Nanobody variants against Major surface protein 3

The nanobody covers a helical surface of Major surface protein 3 from Burkholderiaceae, where leucines, alanine and glycines lie among charged and polar side chains. All structures and binding effects described here are model predictions, so experiments might show something different.

Target sequence: MTSDDTQKQDAQKPGAGSSQPDLESLNAALSHVDEGVKSGKIAAGAAKGLVFSLVETLGALVGDPDLPQHARSGYEGLLEAARELRAKLEH

Starting nanobody sequence: QLQLVESGGGLVQAGGSMRLSCAASGSSDISRWGWHRQAPGKQRELVAAITLSVEKYDDSVKGRFTISRDNTKNTVYLQMNSLKVEDTAVYYCARTDFPDGGSRTYWGQGTQVTVSS

Co-folded model of the target and the binder:
């Protein structure tokens, strides 16, 4: 049986209602904020807000028992990186 | 297999400067890079780490060493200034990647740094 193929969760979570960002999207967002702060294109206050939202989103995803086990380490790595960036911006 | 190659080590007088480089054979989305060192008779210790643009340093090197990276060359650097004899060690580059299958840490072969008084 291909019940593991029931990762039709993708279909279960219709695209219109899908607000769960994938790893690629979260990676790109975090990288964009980091680069924007480094280059001066994003003000520190705006960056703090964006990183706070990323930390909250990543924390919720990592805490979700339905998160596929094989993807968990990627989200955990991003969460750690986001927390470090948030700490840097708060000082 | 991912390979990390360190370069730039050698002999330098105390008070001098030296820059280490570590080039990776492959890229990754977000990686944590680190420089570690192992002095004779001591345990390997983290010297500096960088993830995105967040830098972290061991207290013994703060203000003297700077870690940086060049994303276009898959390369990380360690600029070492005001070198002291106690900085003598083999320096190792490490990179931790976070692929879907779990995190993996890769190590270079090491490069010797010798600081003479």
């Amino acid at each position: 049986m291909t019940s593991d193929d029931t990762q039709k969760q993708d279909a279960q979570k219709p695209g219109a209602g899908s607000s769960q960002p994938d790893l690629e999207s979260l990676n790109a967002a975090l990288s964009h904020v980091d680069e924007g702060v480094k280059s001066g294109k994003i003000a520190a206050g705006a960056a703090k807000g964006l990183v706070f939202s990323l930390v909250e989103t990543l924390g919720a995803l990592v805490g979700d028992p339905d998160l596929p086990q094989h993807a968990r380490s990627g989200y955990e790595g991003l969460l750690e990186a986001a927390r470090e960036l948030r700490a840097k911006l708060e000082h | 297999q991912l390979q990390l190659v360190e370069s730039g080590g050698g002999l330098v007088q105390a008070g001098g400067s030296m820059r280490l480089s570590c080039a990776a054979s492959g890229s990754s989305d977000i990686s944590r890079w680190g420089w570690h060192r192992q002095a004779p008779g001591k345990q390997r210790e983290l010297v500096a780490a960088i993830t995105l643009s967040v830098e972290k340093y061991d207290d013994s090197v703060k203000g003297r060493f700077t870690i940086s990276r060049d994303n276009t060359k898959n390369t990380v650097y360690l600029q070492m200034n005001s070198l002291k004899v106690e900085d003598t060690a083999v320096y190792y580059c490490a990179r931790t990647d976070f692929p879907d299958g779990g995190s993996r840490t890769y190590w270079g072969q090491g490069t010797q740094v010798t600081v003479s008084s």

Residues are numbered sequentially along each chain, without an antibody numbering scheme. Every mutation is in the nanobody, whose binding loops are CDR1, CDR2 and CDR3. Each step is made from the best design so far and compared with it.

1. What does p.Arg32Tyr do in CDR1, where the arginine forms a salt bridge with target Glu80? Prediction: Affinity decreases, and the starting design is kept. The variant cannot be placed reliably on the target. Tyrosine has no positive charge, so loss of the pairing with glutamate is a likely cause.

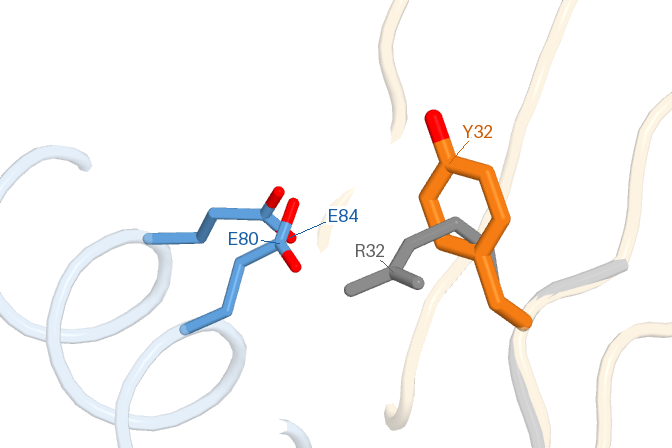
The p.Arg32Tyr variant is laid onto the earlier design's pose near target Glu80 and Glu84, with the old side chain gray, the new one orange and target residues blue. These views use one predicted model apiece and draw its polar contacts as dashes; only those that persist from model to model count as bonds in the text.

2. Lys56 in CDR2 rests against target Glu84 and forms a salt bridge with it. What follows from p.Lys56His? Prediction: Modelled affinity decreases, so lysine stays. The variant's binding position is uncertain. Histidine is shorter and mostly uncharged at neutral pH, which probably makes it a poorer partner for glutamate.

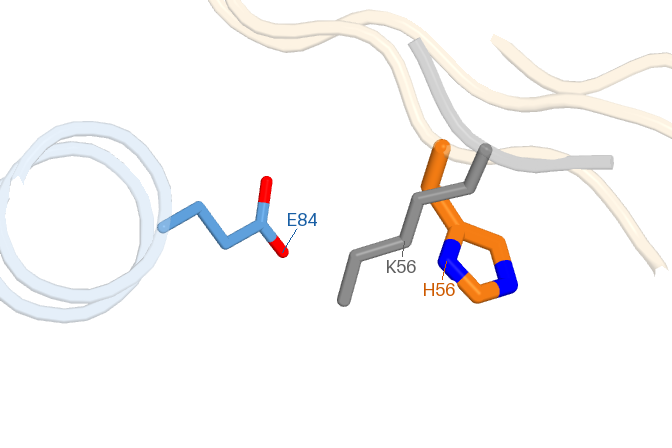
The p.Lys56His site is shown with target Glu84.

3. How does p.Ser53His fare, given that this CDR2 serine hydrogen-bonds to target Asp34 and, through its backbone, to target Lys88? Prediction: The mutation decreases predicted affinity and is dropped. No dependable arrangement of the complex emerges. The ring may be too bulky to bond with the aspartate as the small hydroxyl does.

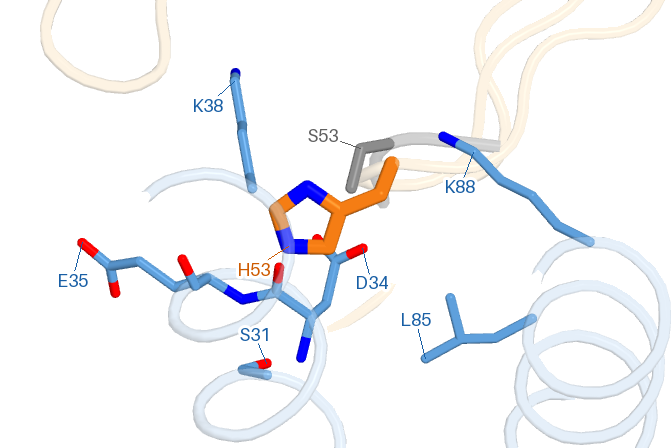
The p.Ser53His variant is overlaid on the earlier pose, near target Asp34, Lys38 and Lys88.

4. What if p.Ser53Leu puts a nonpolar side chain at the same position, beside target Asp34 and Lys88? Prediction: Computed affinity decreases, and serine remains. The model cannot settle how this variant sits. Leucine's side chain cannot hydrogen-bond, and the two replacements together suggest that the site suits a small polar residue.

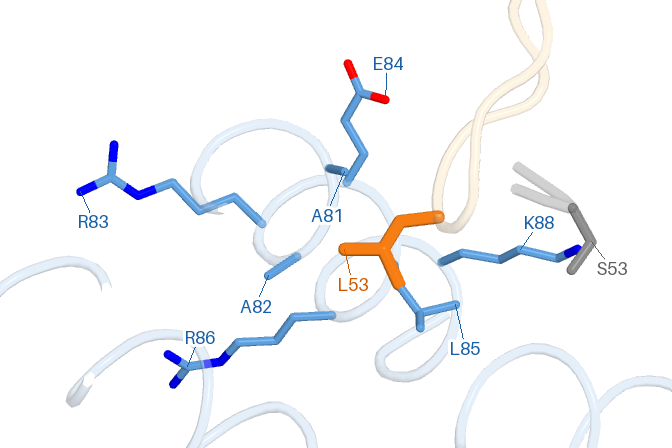
The p.Ser53Leu variant is overlaid on the earlier pose, near target Glu84, Leu85 and Lys88.

5. Asp29 in CDR1 only grazes target Asn27. What is the effect of p.Asp29Gly? Prediction: Modelled affinity increases greatly, and this becomes the best design so far. Gly29 also just brushes that asparagine, and the gains appear in other loops. Nanobody Leu52 now meets target Leu85, nanobody Asp100 rests on target Leu23, and nanobody Gly102 forms a backbone-to-backbone hydrogen bond with target His70. Glycine removes a charge and allows more backbone angles, either of which may let the whole nanobody settle more closely.

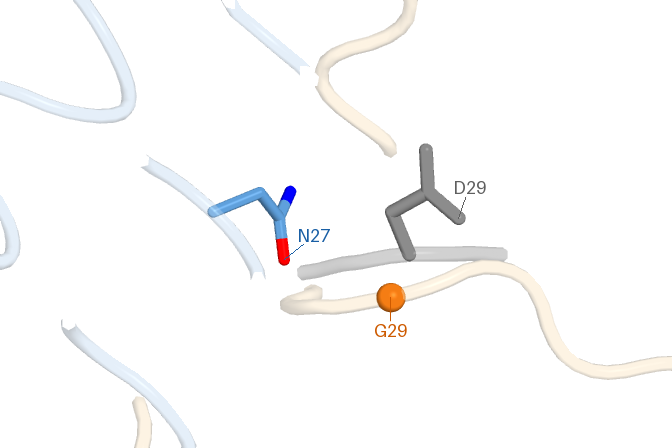
The p.Asp29Gly site is shown with target Asn27.

6. What happens with p.Ser28Pro, at a neighbouring CDR1 position that has no lasting contact with the target? Prediction: There is a large decrease in predicted affinity, so the Gly29 design goes forward unchanged. Proline makes no lasting contact either. Nanobody Ser53 gains a hydrogen bond to target Lys88, but nanobody Leu52 and Asp100 lose their hold on target Leu85 and Leu23, respectively. Proline restricts the backbone and may reshape CDR1 enough to shift the other loops.

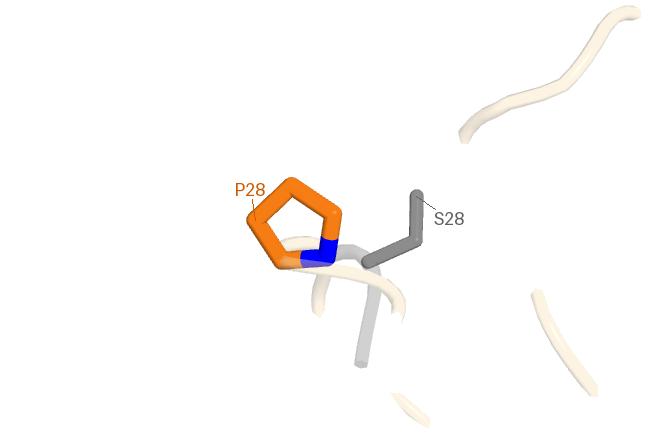
The p.Ser28Pro site is shown, with no target residue close enough to draw.

7. Phe98 in CDR3 lies against target Gly74 and Gly77. What comes of adding a hydroxyl through p.Phe98Tyr? Prediction: Computed affinity decreases sharply, and phenylalanine is retained. Tyrosine covers the same glycines, while nanobody Asp100 parts from target Leu23. Glycines leave a flat patch on a helix that suits an aromatic ring, and the extra hydroxyl may be hard to fit there without moving the loop.

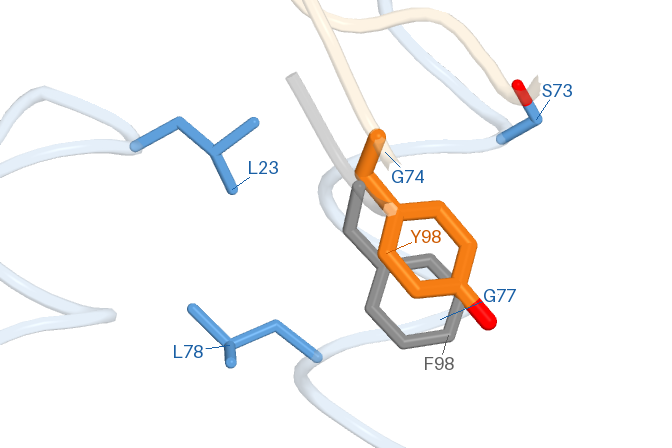
The p.Phe98Tyr site is shown with target Leu23, Gly74, Gly77 and Leu78.

8. Ser103 in CDR3 sits against target Ser73 and hydrogen-bonds to it through both backbone and side chain. How does p.Ser103Gln compare? Prediction: Expected affinity decreases, so serine stays. Glutamine keeps the packing and the backbone bond, but its side chain bonds to the backbone of target Ser73 instead. The longer, more flexible side chain may be a poorer match for so close a partner.

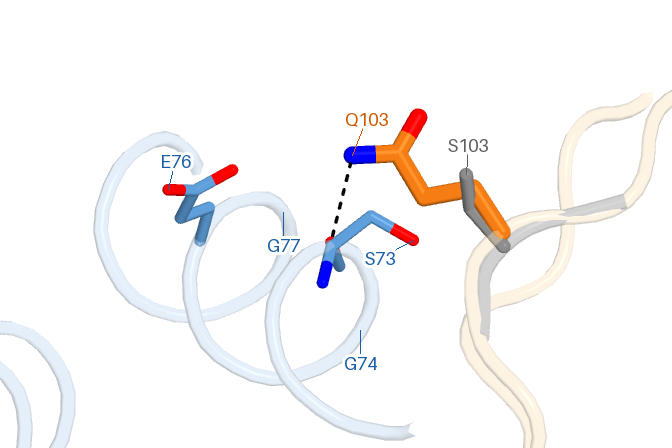
The p.Ser103Gln site is shown with target Ser73, Gly74, Glu76 and Gly77.

9. What does p.Gly102Thr do to CDR3, where the glycine's backbone hydrogen-bonds to that of target His70? Prediction: It greatly decreases predicted affinity and is set aside. Threonine loses that bond and only skims target Ser73. Nanobody Val54 gains contact with target Leu85, but nanobody Asp100 leaves target Leu23. A branched side chain probably hinders the loop shape that brings the backbones together.

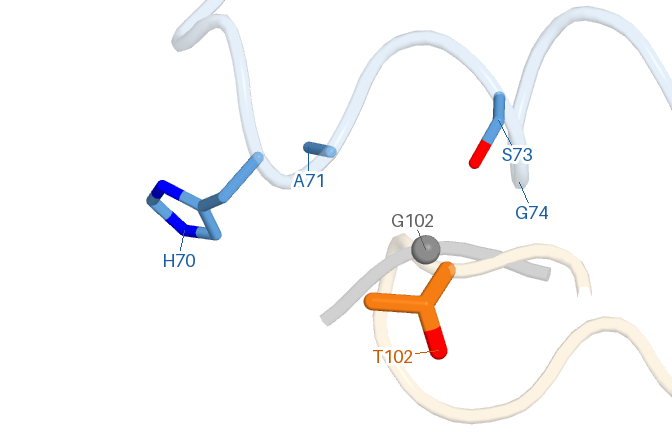
The p.Gly102Thr site is shown with target His70, Ala71, Ser73 and Gly74.

10. Ile30 in CDR1 nestles among target Asn27, Leu30, Ser31 and Leu78, with a backbone hydrogen bond to that asparagine. What results from p.Ile30Val? Prediction: Modelled affinity increases, and Val30 joins Gly29 in the best design so far. Valine keeps the same partners, so the contacts do not explain the gain. A slightly smaller branched side chain may simply fit with less strain.

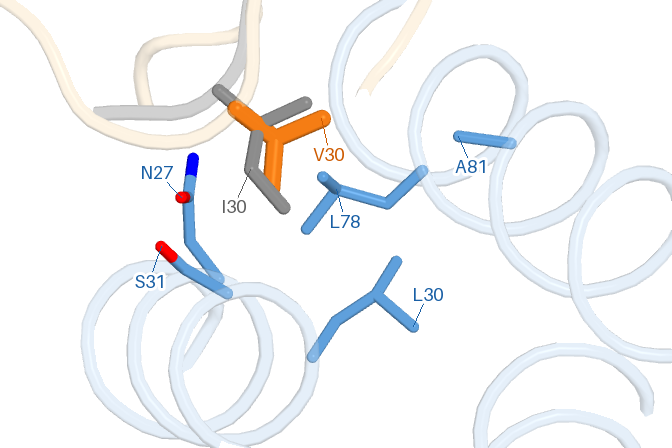
The p.Ile30Val site is shown with target Asn27, Leu30, Ser31 and Leu78.

11. How does the design respond to p.Ser103Leu, which replaces the CDR3 serine that touches and hydrogen-bonds to target Ser73? Prediction: Its computed affinity decreases, and the mutation is not kept. Leucine still touches target Ser73, but the hydrogen bonds are gone. Taken with the glutamine result, this suggests that both short reach and polarity matter here.

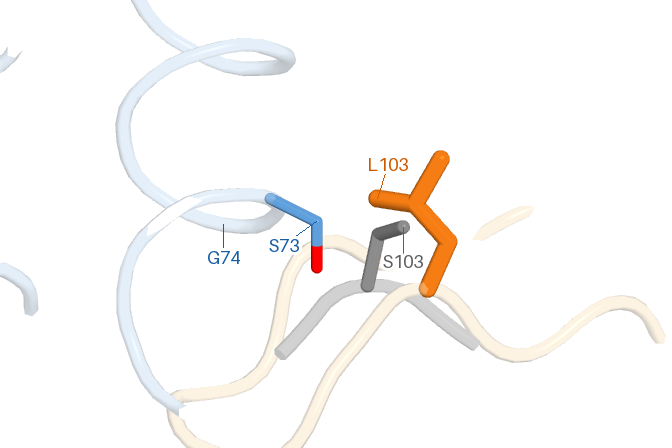
The p.Ser103Leu site is shown with target Ser73 and Gly74.

12. Leu52 in CDR2 fits against target Leu30, Asp34, Ala81 and Leu85. What does p.Leu52Phe bring? Prediction: Expected affinity decreases steeply, so leucine remains. Phenylalanine reaches the same residues, but nanobody Val30 loses target Ser31, nanobody Thr51 loses target Ala81, and nanobody Ser53 loses its backbone bond to target Asp34. The larger ring probably props its neighbours away from the surface.

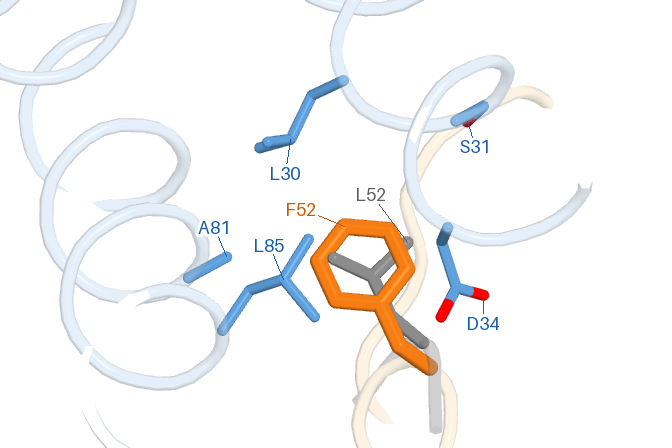
The p.Leu52Phe site is shown with target Leu30, Asp34, Ala81 and Leu85.

13. What if p.Phe98Asn exchanges the CDR3 ring lying over target Gly74 and Gly77 for a small amide? Prediction: A large decrease in modelled affinity follows, and phenylalanine stays. Asparagine touches target Gly77 and makes a backbone-to-backbone hydrogen bond with target Gly74. However, nanobody Val30 separates from target Leu30 and Ser31, and nanobody Asp100 from target Leu23. Since tyrosine also fares poorly, the patch appears to prefer a wholly nonpolar ring.

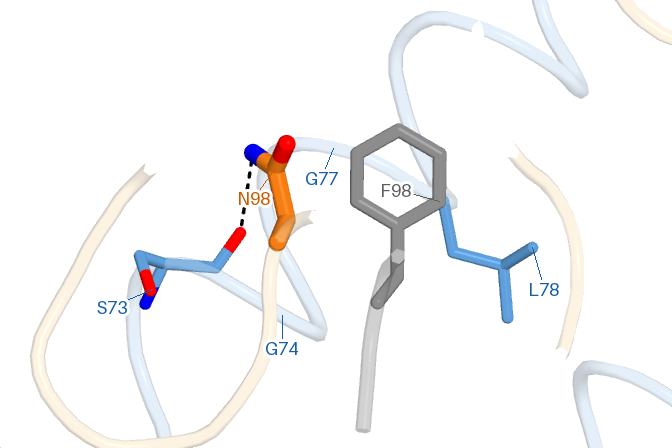
The p.Phe98Asn site is shown with target Ser73, Gly74, Gly77 and Leu78.

14. How does p.Leu52His play out where the CDR2 leucine meets target Leu30, Asp34, Ala81 and Leu85? Prediction: Computed affinity decreases greatly, and leucine is kept. The variant has no reliable placement from which to read contacts. A polar ring probably suits this largely hydrophobic spot poorly, and the phenylalanine result suggests that shape matters too.

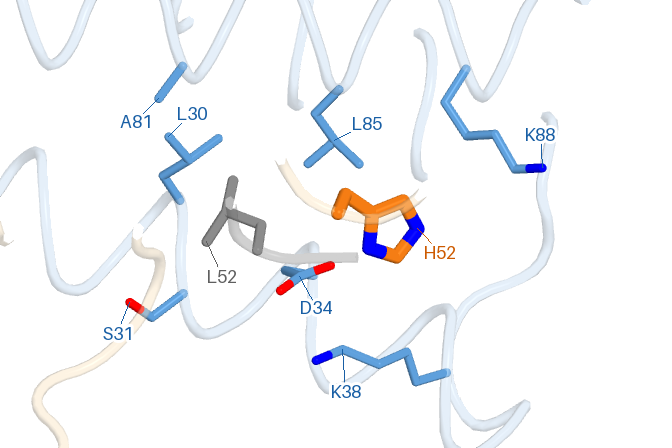
The p.Leu52His site is shown with target Leu30, Asp34, Ala81 and Leu85.

15. Gly102 in CDR3 shares a backbone hydrogen bond with target His70. What is the effect of adding a methyl group with p.Gly102Ala? Prediction: The mutation strongly decreases predicted affinity and is discarded. Alanine lacks the bond and makes only glancing contact with target His70 and Ser73, while nanobody Ser103 loses its side-chain bond to target Ser73. Even a methyl seems to crowd the loop or restrict its backbone.

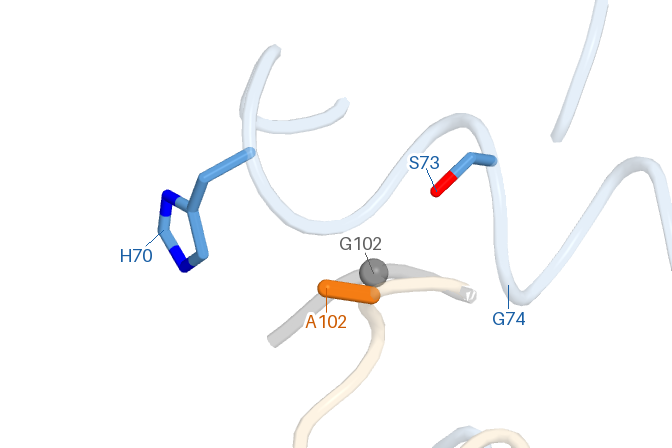
The p.Gly102Ala site is shown with target His70, Ser73 and Gly74.

16. What follows from p.Gly101Pro, at a CDR3 glycine that lightly brushes target His70? Prediction: Modelled affinity decreases sharply, so glycine remains. Proline has no persistent target contact, and losses spread along the loop: nanobody Phe98 leaves target Gly74, nanobody Asp100 leaves target Leu23, and nanobody Ser103 loses its backbone bond to target Ser73. The rigid ring likely forces CDR3 along a different path.

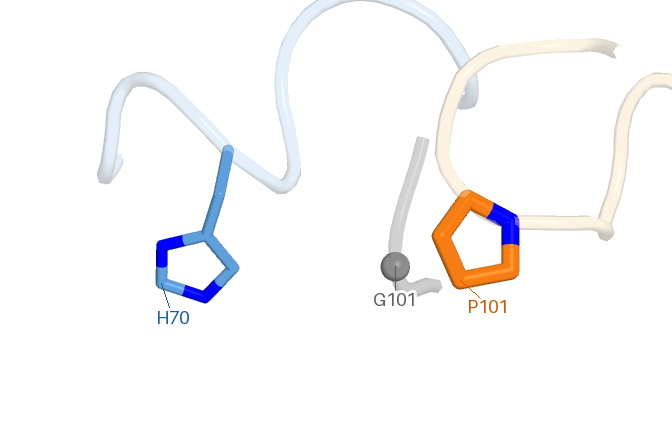
The p.Gly101Pro site is shown with target His70.

17. What happens when p.Gly102His places a polar ring at the CDR3 position whose backbone bonds to target His70? Prediction: Expected affinity decreases by a wide margin, and glycine is retained. Histidine loses the bond and only grazes target His70, Ser73 and Gly74. Nanobody Gly101 gains a backbone-to-backbone bond with target Gly74, but nanobody Asp100 loses target Leu23 and nanobody Ser103 loses its side-chain bond to target Ser73. Threonine, alanine and histidine differ widely, so the shared problem is probably having a side chain at all.

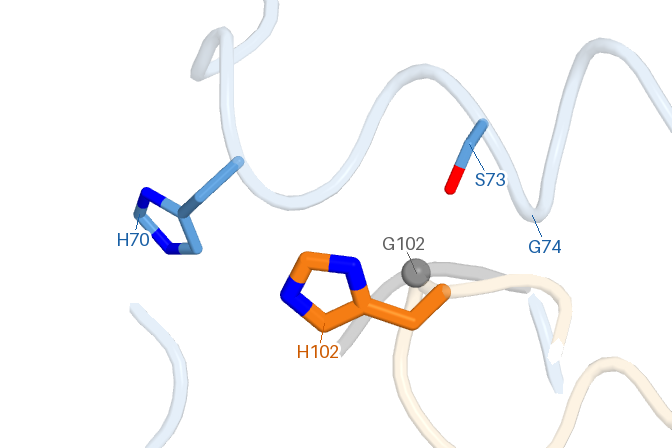
The p.Gly102His site is shown with target His70, Ser73 and Gly74.

The best design overall is p.Asp29Gly + p.Ile30Val, from step 10, with predicted affinity far above that of the start and a confidently modelled interface.

Final nanobody sequence: QLQLVESGGGLVQAGGSMRLSCAASGSSGVSRWGWHRQAPGKQRELVAAITLSVEKYDDSVKGRFTISRDNTKNTVYLQMNSLKVEDTAVYYCARTDFPDGGSRTYWGQGTQVTVSS

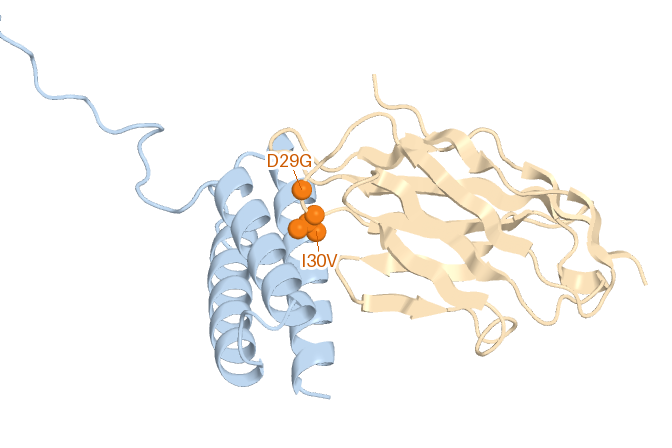
The whole final complex is shown with the target pale blue, the nanobody pale orange and the changed residues, Gly29 and Val30, as orange spheres.

What does this target want from a binder? The predictions favor closely sized nonpolar side chains: nanobody Val30 against target Leu30 and Leu78, nanobody Leu52 against target Leu30, Ala81 and Leu85, and nanobody Phe98 over target Gly74 and Gly77. Around these they favor positive charge at nanobody positions 32 and 56, both paired with target Glu84 in the final model, and small hydroxyl side chains at nanobody positions 53 and 103, bonded to target Asp34 and Ser73, respectively. Nanobody Thr51, Val54 and Asp100 add packing, and framework Arg69 pairs with target Asp34 while lying near the like-charged target Lys38, though none of these nanobody positions is varied here.

Loop shape appears to matter as well. In the nanobody, the predictions favor glycine at positions 29, 101 and 102, and several of the large decreases coincide with CDR3 losing touch with target Leu23. They argue against proline at 28 or 101, a side chain at 102, rings at 52, polar groups at 98, bulkier residues at 53 or 103, and removing the charge at 32 or 56.